# Substitutions in a minibinder against a TNase-like protein

The target is a TNase-like domain-containing protein from Alphaproteobacteria, and the binder is a helical minibinder of 92 residues. All structures and binding effects described here are computed rather than measured.

Target sequence: MNHRLSFMLAAALLATALPAFAQPVHLTMCGNRPNTADKTCLVDGDTLWLHGENIRLKDFDTPEPQTAICGGAAEVALAHKASARMLELLNGNDWTIERFGTDGTRSKRRVATIRIDGRDVGDILIEEGLARRWPNGKEWWCAQ

Starting design: MKKYTKEELKELAREYAKIYGEFTSKEGIKWYKPKTKKDKKELRKIIVGQVGDAFGSYVKVLGKQGVKKYDEFEDIFEEVFKEVIDKELAKQ

Backbone model:
């Protein structure tokens, strides 16, 4: 009985499916690409499109390149660094995506978390000084 | 952060939407290089379709102000994007 049970538990563990990784994609910046069913590109450091799905990454915030109202040229430079780093992370690694609900906008953007080796990519950007915790973390680039 | 009245937030939304709309329209024209009336019509649809990405940036301001309902501000963004792209295309 113990040997058969041990063998069955070992066989069940070997038969368990590994979590599916997202298909490898090569992301570029979106620019003005139309919102087609195959749109796959990065909007900024915390927002992207995957196969026509607009995704807002959960719980972190990157600087805004277009407004410059808050932190001026320094904010714009940091925003470009955050976007470039997110492209590097997502193009250079296997990652997973966990989807939640949608946000409160008319676009109903998908709220999601992307992880590399189990680590939220937002945490990576925050550690590297390229993002802040959303919504209550200090928007420190505004004071520059 | 300064606490804004609803009317101040609407005015700020118009300013933000103008900045984003002008940037998006000028980059769209540079990228798309519209040559015909059909091209301009198609580019206009693309630019107006970008309003959701642009409004996502303003949601951060609204969130700091405790705003829970976005419709009025999204209306402003949509109207300003249409105005700005029509103005930029008229220069072509």
């Amino acid at each position: 009985m113990n040997h058969r049970l041990s063998f069955m538990l070992a066989a069940a563990l070997l038969a368990t499916a590994l979590p599916a990784f997202a298909q490898p994609v090569h992301l570029t910046m979106c620019g003005n690409r139309p919102n087609t069913a195959d749109k796959t590109c990065l909007v900024d450091g915390d927002t992207l499109w995957l196969h026509g799905e607009n995704i807002r990454l959960k719980d972190f915030d990157t600087p805004e390149p277009q407004t410059a109202i808050c932190g001026g040229a320094a904010e714009v430079a940091l925003a470009h660094k955050a976007s470039a780093r997110m492209l590097e992370l997502l193009n250079g690694n296997d990652w997973t995506i966990e989807r939640f609900g949608t946000d409160g906008t008319r676009s109903k953007r998908r709220v999601a978390t992307i992880r590399i080796d189990g680590r939220d990519v937002g945490d990576i950007l925050i550690e590297e000084g390229l993002a802040r915790r959303w919504p209550n973390g200090k928007e420190w680039w505004c004071a520059q | 952060m300064k606490k804004y009245t609803k009317e101040e937030l609407k005015e700020l939304a118009r300013e933000y939407a103008k900045i984003y709309g002008e940037f998006t329209s000028k980059e769209g024209i540079k990228w798309y290089k519209p040559k015909t009336k059909k091209d301009k019509k198609e580019l206009r649809k693309i630019i107006v379709g970008q309003v959701g990405d642009a409004f996502g940036s303003y949601v951060k301001v609204l969130g700091k102000q405790g705003v829970k309902k976005y419709d009025e501000f999204e209306d402003i963004f949509e109207e300003v994007f249409k105005e700005v792209i029509d103005k930029e295309l008229a220069k072509q």

Helix 1 of the binder lies along target loops. Its Y16 rests on target I69, its Y20 and F23 lie against target Q66, and Y20 also hydrogen bonds to target E64.

Helix 2 reaches the target's strands, where binder D53 meets V43 and hydrogen bonds to W49. Further along, binder S57 hydrogen bonds to target E64, binder K60 forms salt bridges with target D46, D61 and E64, and binder K64 pairs with target E139.

Helix 3 covers the target loop from G104 to R106, with binder E74, D75 and E78 gathered around the arginine. This design is the first lead, and each mutant is built on and compared with the current lead.

## 1. E74P

Were the binder to take on E74P, the predicted result would be weaker binding. Binder E74 in helix 3 lies against target T105 and R106 and hydrogen bonds to the R106 backbone. The mutant cannot be placed reliably on the target. Proline lacks both a carboxylate and a backbone NH, so it may cost that bond and disturb the helix. The starting design remains the lead.

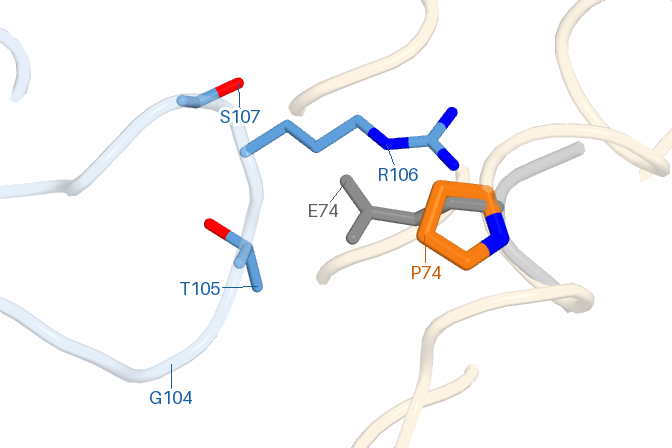
E74P laid onto the earlier design's pose, with the old side chain in gray, the new one in orange and target G104, T105, R106 and S107 in blue. The close-ups each come from a single predicted structure, whose polar contacts are dashed; the discussion ignores those that don't recur across predictions.

## 2. S57N

S57N is expected to weaken binding. Binder S57 in helix 2 sits against target E64 and hydrogen bonds to it. Asparagine can also donate a hydrogen bond, but its larger amide may fit poorly here. With no dependable model of the mutant complex, that explanation is tentative. S57 stays.

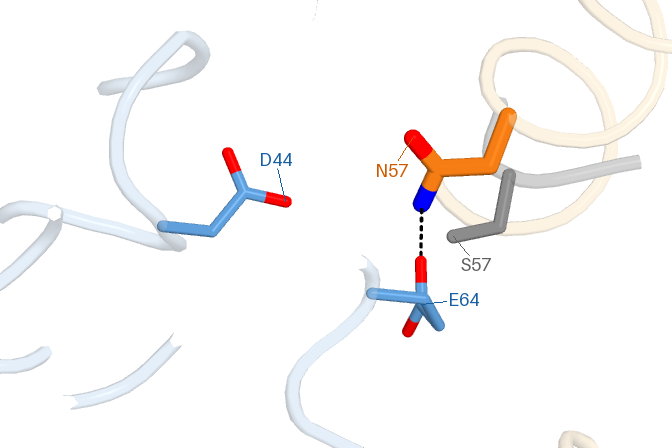
Binder S57N beside target D44 and E64.

## 3. K64D

The K64D mutant is predicted to bind the target far more avidly than the current lead. Binder K64 in helix 2 pairs with target E139, whereas aspartate forms a salt bridge with target R132 and a hydrogen bond to the backbone of target N136. Binder V59 and the backbone of binder K60 also gain contacts with target W134.

This patch offers both charges, and pairing with R132 appears to outweigh the repulsion from nearby E139. A salt bridge already in place need not be the best one available. K64D is carried forward.

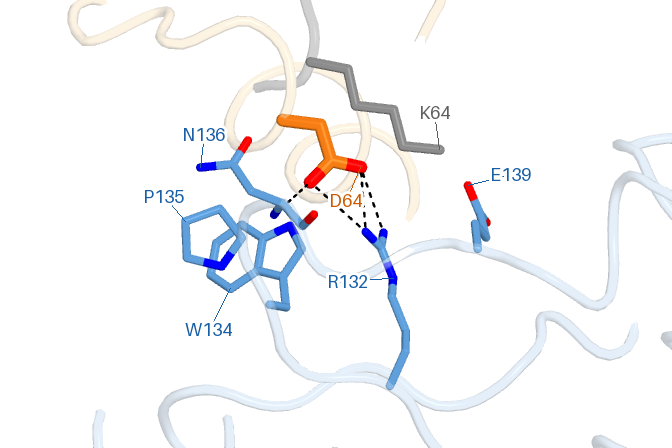
Binder K64D among target R132, W134, P135, N136 and E139.

## 4. G49I

With G49I present, the binder's modelled hold on the target loosens. The backbone of binder G49 in helix 2 hydrogen bonds to target N35. Isoleucine trades this for packing against target P34, and binder D53 loses its hydrogen bond to target N54. The branched side chain probably prevents the close approach these polar contacts need. G49 is retained.

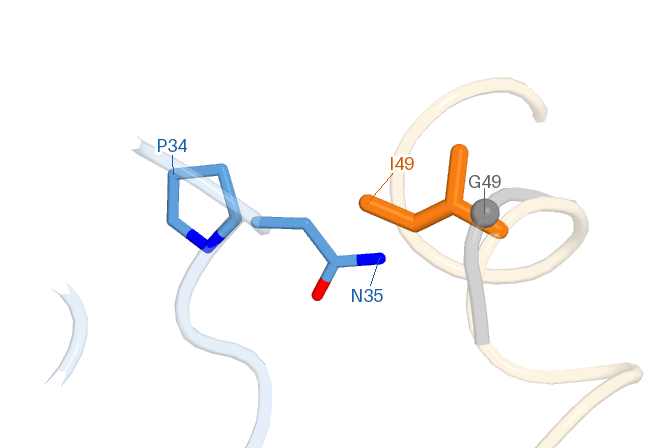
Binder G49I next to target P34 and N35.

## 5. D64Y

Variant D64Y behaves in the computation as a severely compromised binder. Tyrosine removes the charge with which binder D64 pairs with target R132, and puts a large ring where the carboxylate bonds to the backbone of target N136. The mutant's placement is uncertain, so lost charge, added bulk or both could be responsible. The lead keeps D64.

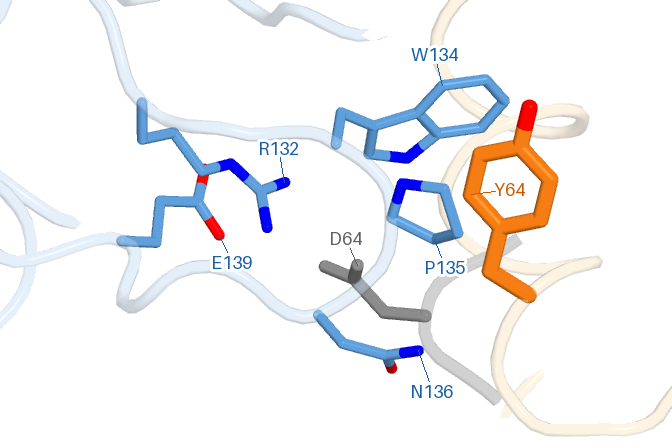
D64Y laid onto the earlier design's pose, near target R132, W134, N136 and E139.

## 6. I19S/G28F

The predicted affinity conferred by I19S/G28F exceeds that of the current lead. Both positions lie in helix 1. Binder I19 rests on target Q66 and I69, while serine hydrogen bonds to the Q66 backbone and touches target T67. Binder G28 only grazes target N32, while phenylalanine lays its ring against N32 and R33.

Elsewhere, binder Y16 and Y20 gain packing with target T67, and binder Q50 bonds to target N35. Hydrogen bonds are lost from binder Y20 and S57 to target E64, and from binder K60 to the backbone of target T62. Either the new polar contact or the larger packing surface could explain the gain, since neither substitution is tested alone. Both join the lead.

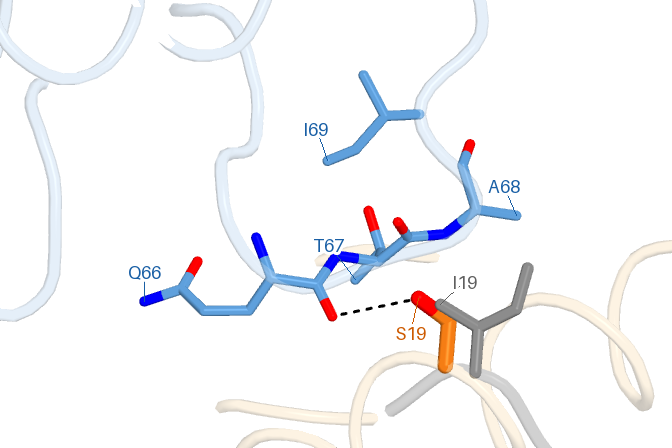
Binder I19S against target Q66, T67, A68 and I69.

## 7. T24K

Were the binder to take on T24K, predicted binding would be essentially unchanged. In the current lead, T24 in helix 1 has no lasting contact with the target. Lysine reaches the backbone of target G31 with a hydrogen bond, but binder Y16 leaves target T67 and binder S19 loses its bond to target Q66. The gain and losses may cancel. T24 stays.

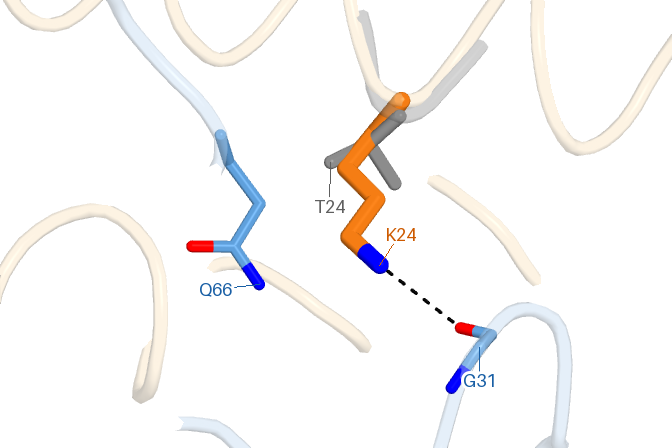
Binder T24K with target G31 and Q66.

## 8. E78V

E78V is expected to leave binding about as it is. Binder E78 in helix 3 forms a salt bridge with target R106, whereas valine makes no consistent contact. Binder K60 meanwhile picks up a salt bridge with target E75. The bridge from E78 may be dispensable because other acidic residues on helix 3 also engage R106. The substitution is not adopted.

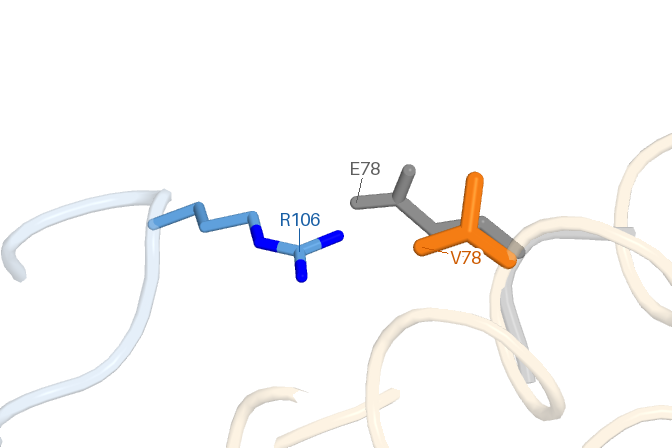
Binder E78V near target R106.

## 9. D53E

By prediction, the D53E mutant should bind less avidly than the current lead. Binder D53 in helix 2 fits against V43 and W49 on the target's strands and hydrogen bonds to W49 and N54. Glutamate keeps the V43 contact and the W49 bond, but gives up the packing with W49 and the bond to N54. Binder Y16, S19 and Y20 also lose contacts with target Q66 or T67.

The charge is unchanged, which suggests that this site is sensitive to side-chain length. D53 is kept.

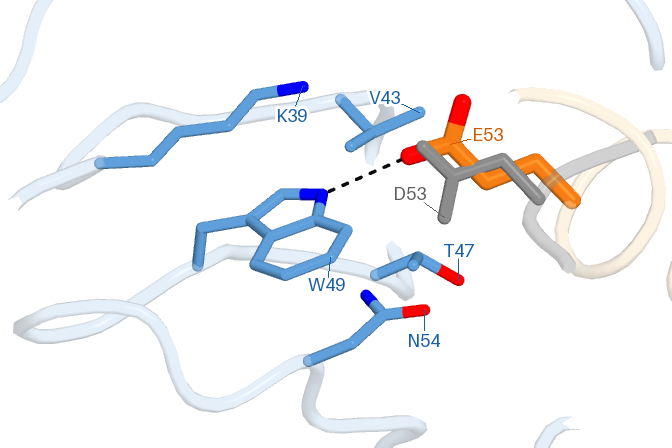
Binder D53E among target K39, V43, T47, W49 and N54.

## 10. G52Y

Provided G52Y is present, the binder's hold is predicted to loosen sharply. Binder G52 in helix 2 lies just within reach of target N54, S107 and R109. Tyrosine presses against target W49 and S107, and binder K60 regains its bond to the backbone of target T62. However, binder Y16, S19 and F28 lose contacts with target T67, Q66 and R33, respectively.

The ring may act as a wedge, making local contacts while displacing helix 1. The lead keeps G52.

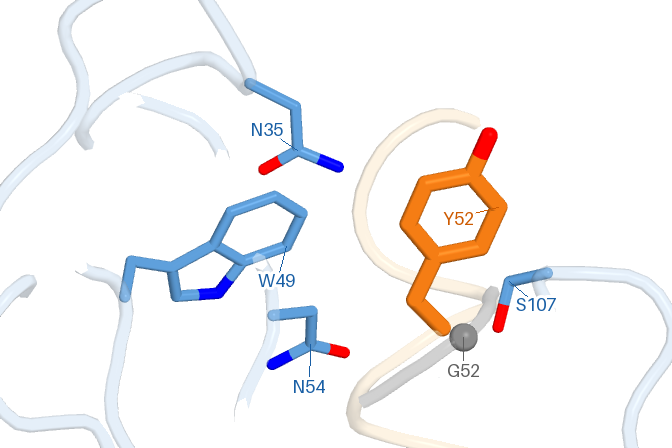
Binder G52Y with target N35, W49, N54 and S107.

## 11. D64L

Variant D64L is modelled as a much poorer binder. Leucine branches as aspartate does, but its side chain can make neither the salt bridge to target R132 nor the hydrogen bond to target N136. No trustworthy pose emerges. Taken with D64Y, the result points to the missing carboxylate more than to the bulk of a ring. D64 stays.

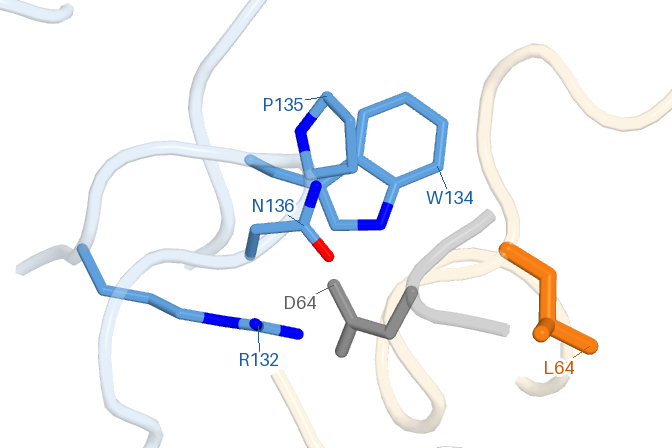
D64L laid onto the earlier design's pose, near target R132, W134, P135 and N136.

## 12. W31G

The computed affinity with W31G exceeds that of the current lead. Binder W31 in helix 1 lies against target N32 and P34, while glycine only brushes N32. Its neighbours gain, however: binder F23 meets target P65, binder E27 meets target G31, and binder Y32 hydrogen bonds to the backbone of target N32. Binder S57 loses its packing with target E64.

Removing the indole plausibly lets helix 1 settle against these loops, so even a side chain that touches the target may be in the way. W31G is carried forward.

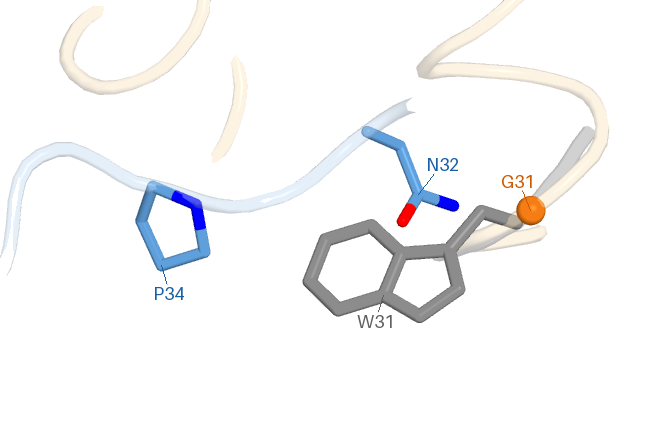
Binder W31G beside target N32 and P34.

## 13. E15D/E74L

Were the binder to take on E15D/E74L, the expected result would be reduced binding. Binder E15 in helix 1 touches target I69, a contact the shorter aspartate does not maintain. In helix 3, leucine still lies against target R106, but lacks the salt bridge and backbone hydrogen bond that binder E74 makes there, as well as its contact with target T105.

Binder Y20 and S57 regain hydrogen bonds to target E64 and binder D53 gains packing with target W49, while binder Y16 and S19 lose contacts at target Q66 and T67. A need for glutamate at position 74 would also fit E74P, but the effect of E15D cannot be separated out. Neither substitution is kept.

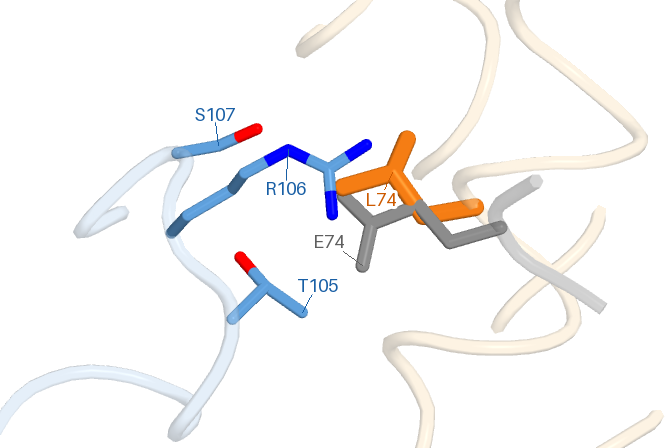
Binder E74L against target T105, R106 and S107.

## 14. D64E

D64E is expected to leave binding much the same. Glutamate at binder position 64 preserves the salt bridge with target R132 and remains near target E139. In place of the bond to target N136, it hydrogen bonds to target W134 and rests against W134 and P135.

Binder D53 gains packing with target W49 but loses a salt bridge with target R109. Binder V59 meets target T105, and binder K60 comes near the like charge of R132. Of the residues tried at position 64, the acids rank highest, suggesting that charge matters more than length. The lead retains D64.

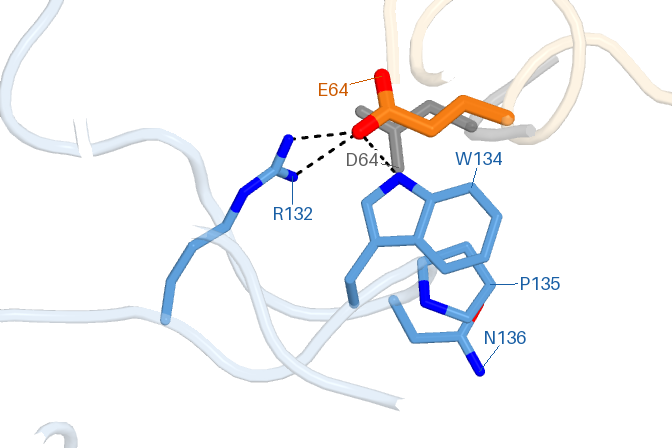
Binder D64E among target R132, W134, P135 and N136.

## 15. F23I

The F23I mutant is predicted to bind about as well as the current lead. Binder F23 in helix 1 covers target P65 and Q66, while isoleucine reaches only Q66. Binder S57 regains packing with target E64, and binder D53 loses its bridge to target R109. A smaller hydrophobic side chain seems adequate here, but F23 stays.

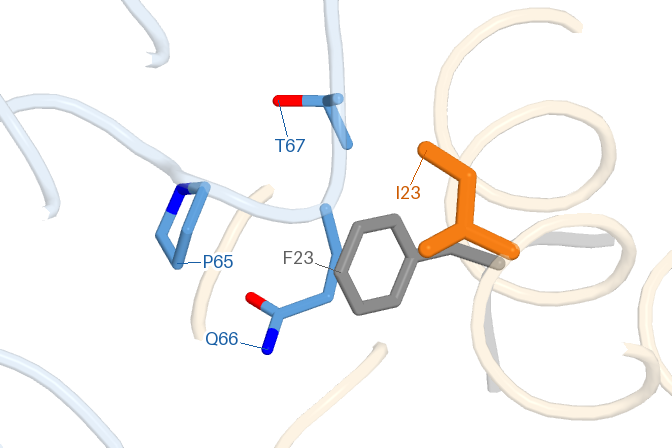
Binder F23I next to target P65, Q66 and T67.

## 16. E27D

With E27D present, the binder's modelled grip holds steady. Binder E27 in helix 1 rests on target G31, and the shorter aspartate merely skims target G31 and N32. That packing apparently contributes little. The lead is unchanged.

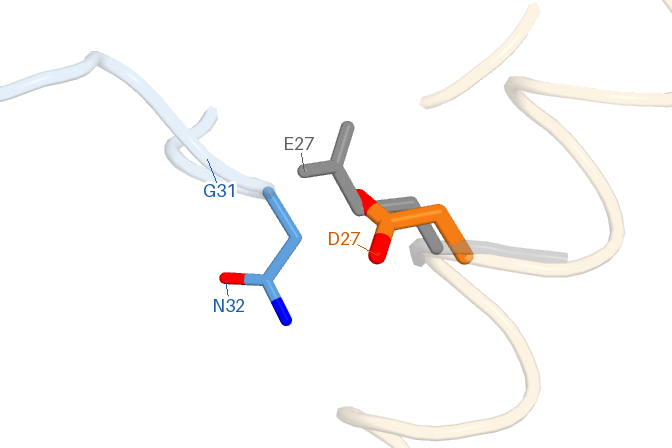
Binder E27D near target G31 and N32.

## 17. V51N

Variant V51N behaves in prediction as a binder roughly equivalent to the current lead. Binder V51 in helix 2 has only a glancing contact with target S107, and asparagine has none that persists. Salt bridges from binder D53 to target R109 and from binder E74 to target R106 drop out, so the contacts do not explain the unchanged outcome. V51 is retained.

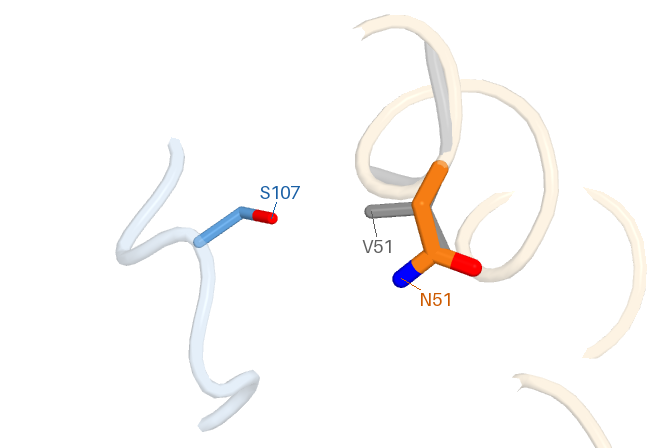
Binder V51N near target S107.

## The final design

The best design in the series carries I19S/G28F/W31G/K64D and is predicted to bind far better than the starting design.

Final sequence: MKKYTKEELKELAREYAKSYGEFTSKEFIKGYKPKTKKDKKELRKIIVGQVGDAFGSYVKVLGDQGVKKYDEFEDIFEEVFKEVIDKELAKQ

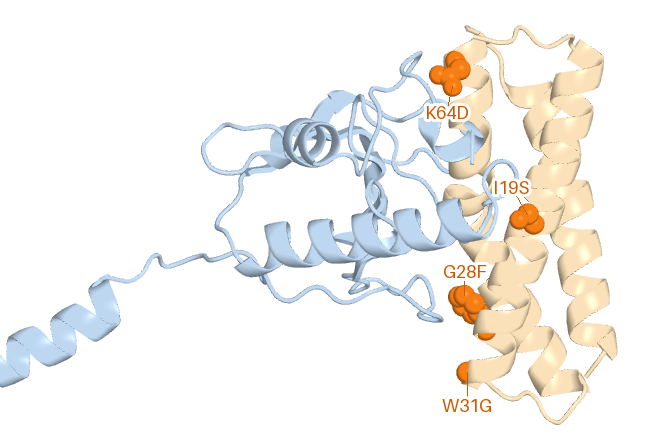
The whole final complex, with the target in pale blue, the binder in pale orange and the side chains that differ from the start as orange spheres.

## What this target wants from a binder

The predictions most clearly favor an acid at binder position 64, facing target R132, with aspartate and glutamate serving about equally. Elsewhere on helix 2 they favor the short aspartate at 53 against target V43, W49 and N54, glycine at 49 and 52, and serine over asparagine at 57. Binder K60 bridges target D46, D61 and E64 in the final model, though no mutant tests it.

On helix 1, the predictions favor serine at 19 together with phenylalanine at 28, the first bonding to the backbone of target Q66 and the second covering target N32 and R33. They prefer glycine to tryptophan at binder position 31. On helix 3, they favor keeping E74 within the acidic group around target R106, although that evidence rests on a proline and a double substitution. Binder positions 23, 24, 27, 51 and 78 each tolerate the replacement tried.

The changes to avoid, as predicted, are lysine or an uncharged residue such as leucine or tyrosine at 64, bulk at 49 or 52, a longer acid at 53 and proline at 74.